# Side-chain chemistry of an antibody Fv against a nuclease-domain protein

The site considered here mixes exposed nonpolar side chains with acidic and basic groups and open loop backbone. A binder has to cover the nonpolar parts without stranding the polar ones away from water. The target is a Phage-Barnase-EndoU-ColicinE5/D-RelE like nuclease 3 domain-containing protein, possibly just one domain of it. All structures and binding effects described here are computed predictions, not measurements.

Target sequence: MDNAPLEKMKAVGQYRSIYNELLHINLPCTSIYQSEGLQVHIYKRHPECMQYLSKIPEIISCPDFVGTNSDEPDSIEFVKIYDKNILLAVKLDIDHNYLYVASLFDISQGKIERRLFTGRLKRLLPGALDSL

Starting Fv: VH: DVQLQESGPSLVKPSQTLSLTCSVTGDSITRGVWSWIRKFPGNRLEYMGYVTSSGKVIYNPSLKSRISITRDTSKNQYYLDLNSVTTEDTATYYCANLDIFYWGQGTLVTVSA VL: DIVLTQSPATLSVTPGNSVSLSCRASQSVKFFLHWYQQKSHESPRLLIKYARSLESGIPSRFRGRGRGTRFRLSINSVETEDFGMYFCQQDRRWPFTFGGGTKLEIK

A model of the two together, with the target as the first chain:
């Protein structure tokens, strides 16, 4: 997926410091951007998830879980439970210092449970976010 | 291995403040989410509130004018204060960690004249 | 608040038989539903988390299932140590709530 120049992307959410605290990572607390090319990427790779593209702002602002991926050290994963369990992958563009949505796809409940067990995924409890 | 132990008085008079301590060993209270839960006679359970790793406290709206949850990270303890108690506050009080779903032993507090 | 309704209130069973306990939520809790056992004079013990995930150290005769508003806890071949109270609990929405419990007793 190409990373368009920042002026050709739209802001779809805000990265919050609580995600760093919970995951013990240090991503910048800035806007998260989405390129126009994301829609084509998801259509090709995960066509069953197209209906969730409009949910990206909600997934960022009110996730059920957040996590890391050891294969992607400058990234965060947001997980929100709908009819499908949706994982939103966000990465840091190191060269230009901005956060962008890299992919969106479904994840099985079994995989969520295994990642909770290993600590890769952490629960954001309701109530704690209400006063942000 | 995490252990939680409630302590405090077993008898409190109406209108007084019920004060309890949860002593935690085997983990730091600066990690995870720590709560107070009570069980009334007749098996009804109620979440009273919790404190997050950053120290933010969330209260059950039914108690928010009477409840205070605080902590002392140097002692690895957190506390419950419930003001203006009545006999309806008679219950077994538990401290619990919400991340690992682990509870202390519980302490019965009776509110009686 | 989300109301959890457990049924039956009391369930009498002969050891060796199987049972199923019901928990119904007044609105969807997705899979944020947990099951506890509490025996007399003990603290609650987690059996099942996230509707179906068996807690470490819990016998495989316990099985949870469900999502949304309807959940069940099954115990295959009940043993004498299984008698006691069973509670479902949701943490989808604050305040977190418990069901009223099912008492499992010897027939």
């Amino acid at each position: 997926m190409d990373n368009a120049p920042l002026e050709k992307m739209k802001a779809v959410g805000q990265y919050r410091s609580i995600y760093n605290e919970l995951l013990h990572i240090n991503l910048p607390c800035t806007s998260i951007y989405q390129s126009e090319g994301l829609q084509v990427h998801i259509y090709k790779r995960h066509p069953e998830c197209m209906q969730y593209l409009s949910k990206i702002p909600e997934i960022i602002s009110c996730p059920d879980f957040v996590g890391t991926n050891s294969d992607e050290p400058d990234s965060i994963e947001f997980v929100k439970i709908y009819d499908k369990n949706i994982l939103l992958a966000v990465k840091l563009d190191i060269d230009h210092n901005y956060l962008y949505v890299a992919s969106l796809f479904d994840i099985s409940q079994g995989k969520i449970e295994r990642r909770l067990f290993t600590g890769r995924l952490k629960r954001l409890l309701p109530g704690a976010l209400d006063s942000l | 291995d995490v252990q939680l132990q409630e302590s405090g008085p077993s008898l409190v008079k109406p209108s007084q403040t019920l004060s309890l301590t949860c002593s935690v060993t085997g983990d730091s209270i600066t990690r995870g989410v720590w709560s107070w839960i009570r069980k009334f006679p007749g098996n009804r359970l109620e979440y009273m509130g919790y404190v997050t790793s950053s120290g933010k406290v969330i209260y059950n709206p039914s108690l928010k004018s009477r409840i205070s949850i605080t902590r002392d990270t140097s002692k690895n303890q957190y506390y419950l204060d419930l003001n203006s108690v009545t006999t309806e506050d008679t219950a077994t009080y538990y401290c619990a960690n919400l991340d690992i779903f682990y509870w202390g032993q519980g302490t019965l507090v009776t509110v009686s004249a | 608040d989300i109301v959890l309704t457990q049924s039956p209130a009391t369930l009498s069973v002969t050891p060796g038989n199987s049972v199923s306990l019901s928990c119904r939520a007044s609105q969807s809790v997705k899979f944020f539903l947990h099951w506890y056992q509490q025996k007399s004079h003990e603290s609650p013990r987690l059996l099942i988390k996230y509707a179906r995930s068996l807690e470490s150290g819990i016998p495989s005769r316990f099985r949870g299932r469900g999502r949304g508003t309807r959940f069940r806890l099954s115990i295959n071949s009940v043993e004498t140590e299984d008698f006691g109270m069973y509670f479902c609990q949701q943490d989808r929405r604050w305040p977190f709530t418990f069901g009223g419990g099912t008492k499992l007793e010897i027939k």

Binder residues are marked HC (heavy chain) or LC (light chain), and unmarked residues belong to the target. Numbering is sequential along each chain and follows no antibody scheme. Each variant is built on the running best, initially the starting Fv.

## CDR-L1 and CDR-L2

For LC F32W with LC Y50S, the model expects binding to fall sharply. In the running best, LC F32 rests against D64, F65, I81 and R123, while LC Y50 covers L116 and hydrogen-bonds to Q109 through its backbone. The variant has no reliable pose, so crowding by tryptophan and loss of the tyrosine ring are both only possible causes.

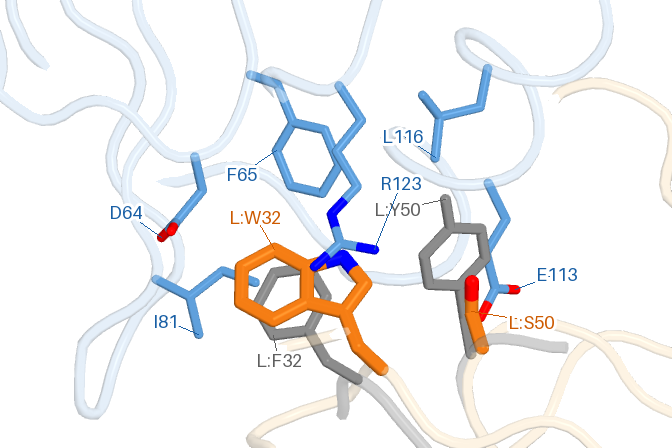
LC F32W and LC Y50S near D64, F65, I81, E113, L116 and R123, with old side chains gray, new ones orange and target residues blue. Here and below, any dashes link polar atoms that lie close in one sampled model; only those that persist from model to model count as bonds in the text.

In comparison to the running best, the binder carrying LC F32P and LC S53N shows a predicted loss of affinity. Proline keeps I81 and R123 but misses D64 and F65, whereas asparagine touches E113 as serine does. New salt bridges form elsewhere, but apparently do not offset the reduced packing and the hydrogen bonds lost at I81 and N85.

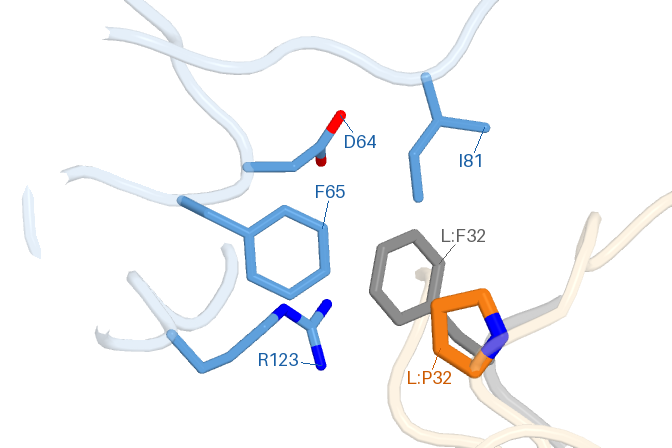
LC F32P beside D64, F65, I81 and R123.

## Around the L125 loop and the E113 helix

In the HC K56M, HC L98I variant, modelled recognition of the target is intact. Methionine replaces a hydrogen bond to S131 with packing on S131 and L132, and isoleucine meets L125 as leucine does. That hydrogen bond seems dispensable, but the running best is unchanged.

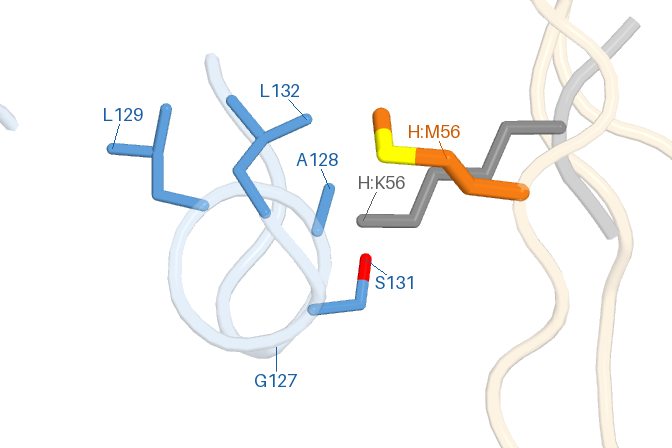
HC K56M beside G127, A128, S131 and L132.

HC V33M with LC R52H gives what is likely a far poorer binder, by prediction, than the running best. Before the swaps, HC V33 contacts L125, and LC R52 lies against Q109 and forms a salt bridge with E113. Afterwards no dependable pose emerges. Methionine may be too long, or histidine may fit the helix badly.

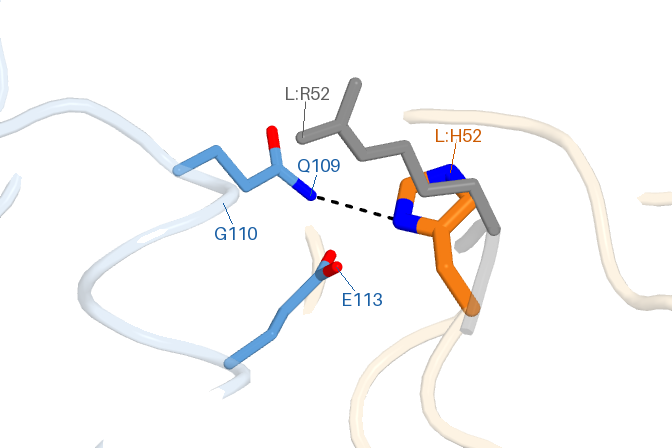
LC R52H beside Q109, G110 and E113.

## The I81 strand and the L125 loop

If the binder takes LC K30L and LC W94Y, it is predicted to bind about as strongly. Leucine still touches I81 but gives up the salt bridge to D64 and the hydrogen bond to the I81 backbone. It also removes a positive charge near K80, which may compensate. Tyrosine loses only a marginal contact with P126. Neither swap is kept.

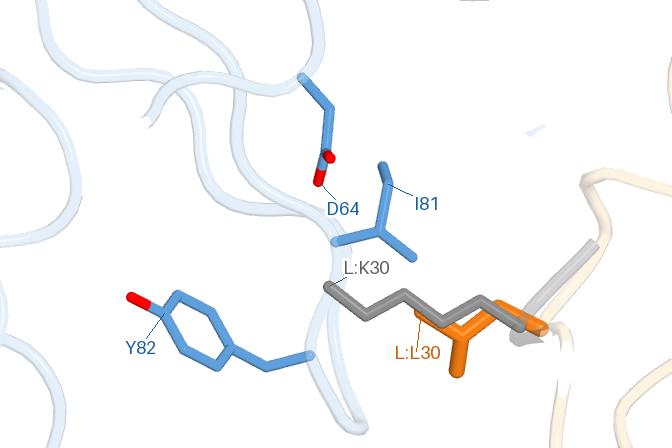
LC K30L beside D64, I81 and Y82.

For HC V33A with HC L98F, the model expects binding to hold. Alanine largely withdraws from L125, while phenylalanine maintains contact and HC Y50 joins in. Several neighbors seem able to share the job of covering this leucine. The running best stands.

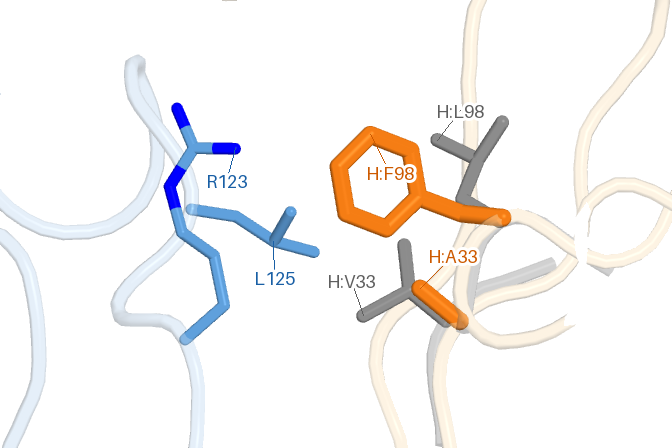
HC L98F and HC V33A beside R123 and L125.

Compared with the running best, the binder carrying LC F32M and LC F96W shows no clear change in computed affinity and is not adopted. Methionine keeps F65, I81 and R123, losing only D64, and tryptophan preserves packing on L125 and P126. A flexible nonpolar chain can apparently stand in for the ring of LC F32.

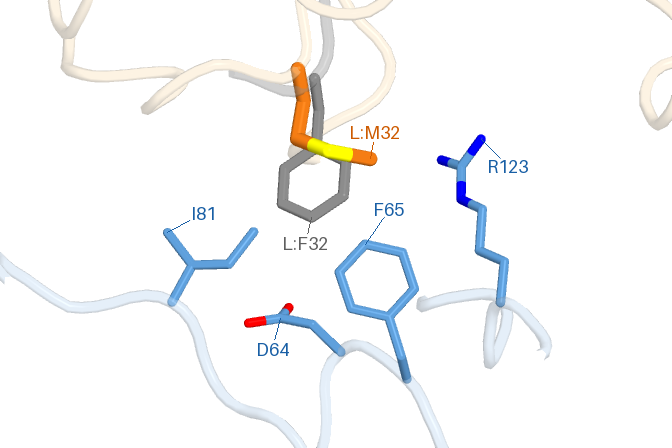
LC F32M beside D64, F65, I81 and R123.

In the LC R93G, LC F96Y variant, predicted recognition is poorer. Glycine drops a faint contact with P126, and tyrosine only grazes L125 and P126, where phenylalanine sits snugly. The hydroxyl may suit this nonpolar spot badly, or glycine may loosen CDR-L3.

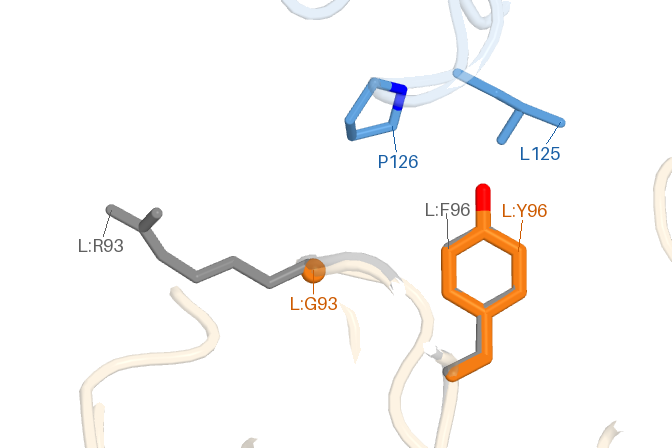
LC F96Y and LC R93G beside L125 and P126.

## The F65 and I81 patch

LC F31E with LC W94Y yields a binder that is expected to be far poorer than the running best. LC F31 normally lies against F65, I81, Q109 and I112, and the variant has no credible pose. Because LC W94Y is tolerated alongside LC K30L, the likelier cause is a carboxylate placed on a mostly nonpolar patch.

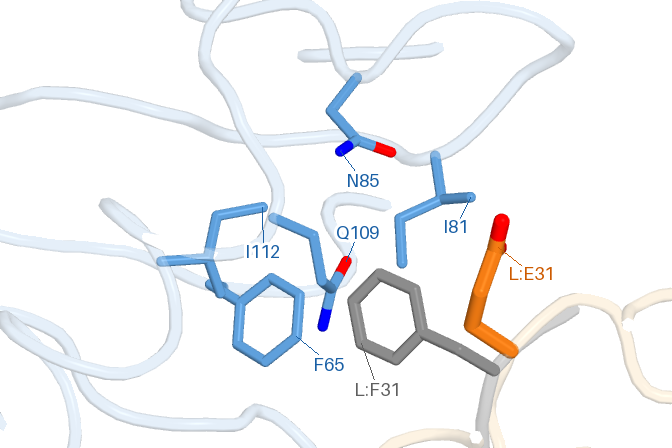
LC F31E beside F65, I81, N85, Q109 and I112.

If the binder takes LC F31Y and LC F32Y, it is predicted to bind much less strongly. Both original rings press on F65 and I81, and with two added hydroxyls the model finds no convincing pose. There may be neither room nor hydrogen-bond partners for these groups.

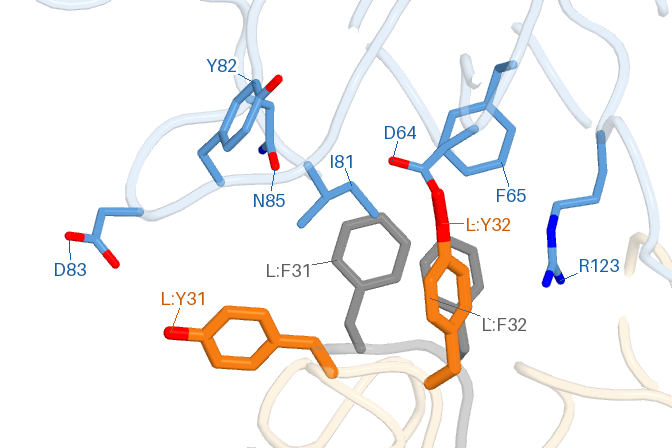
LC F32Y and LC F31Y near D64, F65, I81, N85 and R123.

## The Q109 helix and the loop at P126

For HC I58V with LC R52T, the model expects binding to rise, and this variant becomes the running best. Valine settles against G127, which isoleucine only brushes. Threonine trades the E113 salt bridge for a hydrogen bond to Q109, while LC S53 also bonds to Q109 and LC Y50 reaches E113. The smaller side chains may allow a closer fit, though their contributions cannot be separated.

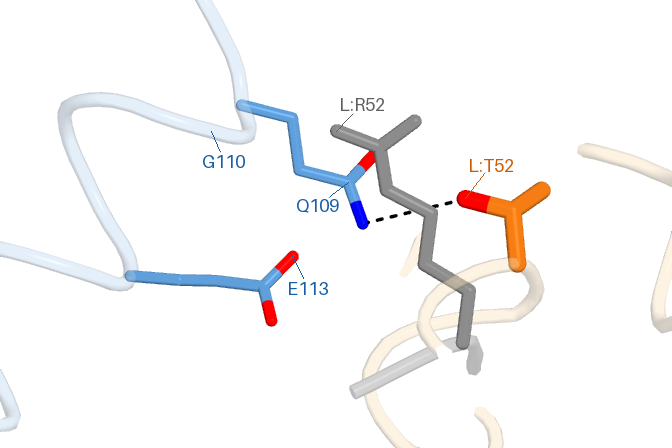
LC R52T beside Q109, G110 and E113.

Relative to the running best, the binder carrying HC V33S and LC R92K shows a predicted gain in affinity, and both swaps are kept. Serine pulls back from L125, and lysine, like arginine, only skims R123 and P126. LC F96 regains packing on L125, lost in the previous step, while the salt bridge from LC K30 to D64 disappears. These contacts do not clearly explain the gain.

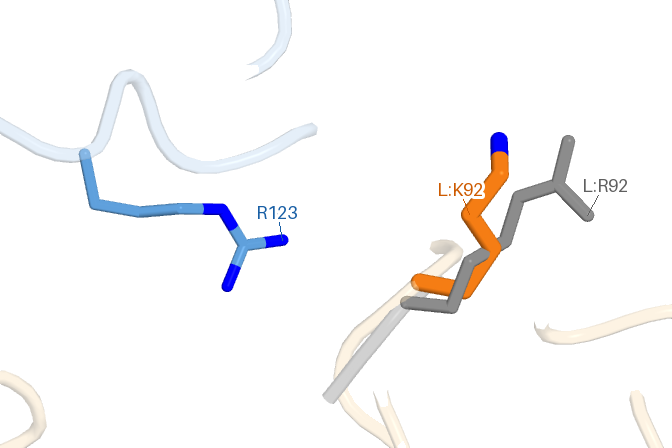
LC R92K beside R123.

In the HC S54G, LC F96M variant, computed recognition is better, making it the running best. Glycine, like serine, hardly meets E21, and methionine retains L125 and P126. HC Y50 gains a hydrogen bond to the L125 backbone and LC W94 reaches G127, although hydrogen bonds to Q109 and N85 are lost. Added flexibility at either position may help the target loop seat.

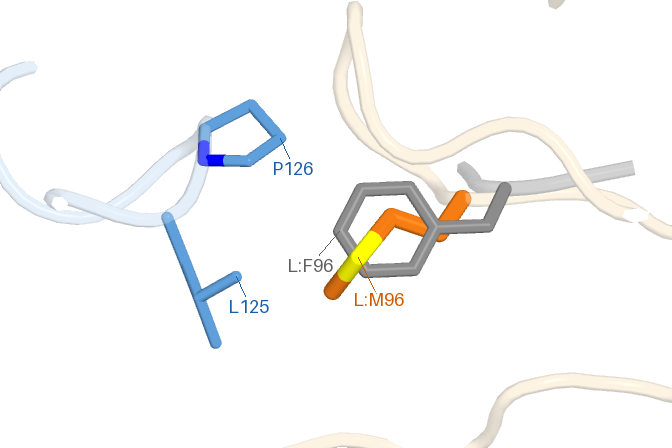
LC F96M beside L125 and P126.

## CDR-L1 and the heavy-chain loops

HC D99I with LC F31P is modelled as a far poorer binder than the running best. Isoleucine packs against R123 and L125, which aspartate scarcely touches, but proline keeps only I81, leaving F65 and Q109. Nearby, LC K30 loses packing on I81 and LC R67 its bond to the Y82 backbone. The disruption around CDR-L1 probably outweighs the new packing, though removing an acid near R123 could also matter.

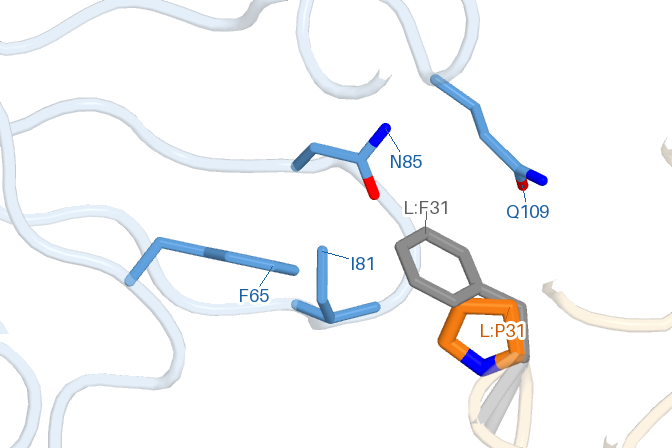
LC F31P beside F65, I81, N85 and Q109.

If the binder takes HC K56Q and LC F31Y, it is expected to bind less strongly. Glutamine hydrogen-bonds to S131 and the A128 backbone, where lysine now makes only glancing contact. Tyrosine keeps I81 and Q109 but loses F65. As in the double-tyrosine variant, the hydroxyl is a plausible cause, although it is never tested alone.

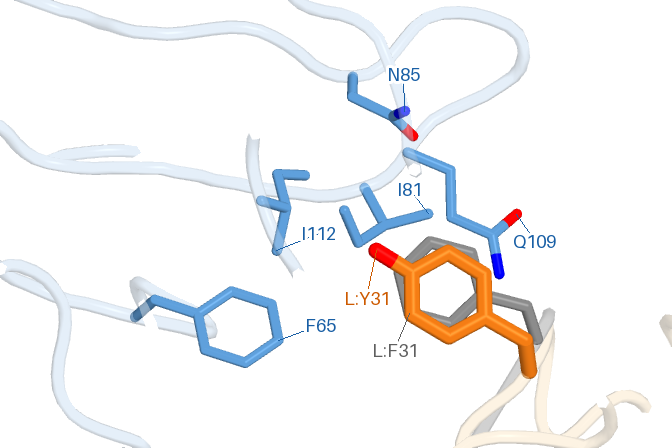
LC F31Y beside F65, I81, N85, Q109 and I112.

For HC Y50M with LC K49N, the model expects binding to fall. Methionine lies against L125 and G127 but cannot replace the tyrosine's hydrogen bonds to the backbone of L125, P126 and A128. Asparagine gives up only a weak contact with E113, so the lost hydrogen bonds are the likelier explanation.

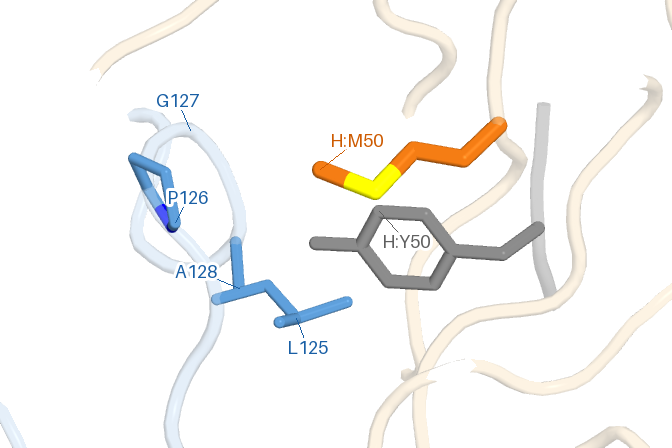
HC Y50M beside L125, P126, G127 and A128.

## What the site favors

The best design overall carries HC V33S, HC S54G, HC I58V, LC R52T, LC R92K and LC F96M. It has a confidently modelled interface and is predicted to bind far better than the starting Fv.

Best design: VH: DVQLQESGPSLVKPSQTLSLTCSVTGDSITRGSWSWIRKFPGNRLEYMGYVTSGGKVVYNPSLKSRISITRDTSKNQYYLDLNSVTTEDTATYYCANLDIFYWGQGTLVTVSA VL: DIVLTQSPATLSVTPGNSVSLSCRASQSVKFFLHWYQQKSHESPRLLIKYATSLESGIPSRFRGRGRGTRFRLSINSVETEDFGMYFCQQDKRWPMTFGGGTKLEIK

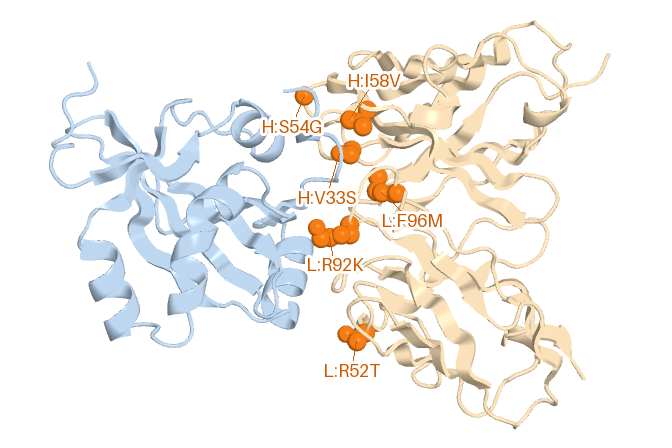
The whole final complex, with the target pale blue, the binder pale orange and side chains that differ from the start as orange spheres.

Since all swaps come in pairs, preferences at single positions are inferences. The predictions favor nonpolar cover over F65 and I81, with phenylalanine at LC F31 and phenylalanine or methionine at LC F32. Variants with charge, hydroxyls or proline in this pair, or tryptophan in place of LC F32, all fare worse.

At the L125 loop, the predictions favor HC Y50 for backbone hydrogen bonds, with nonpolar packing from LC M96 and HC V58. Small residues suit HC position 33, whereas methionine there and tyrosine at LC position 96 appear only in poorer variants.

Along the helix, the favored arrangement is the LC Y50 ring on E113 and L116, flanked by small polar LC T52 and LC S53. The best design also retains the salt bridge from LC D91 to R123, while those to D64 and E113 appear expendable. Overall, the predictions favor preserving the nonpolar core and backbone hydrogen bonds, and avoid trading them for extra contacts at the rim.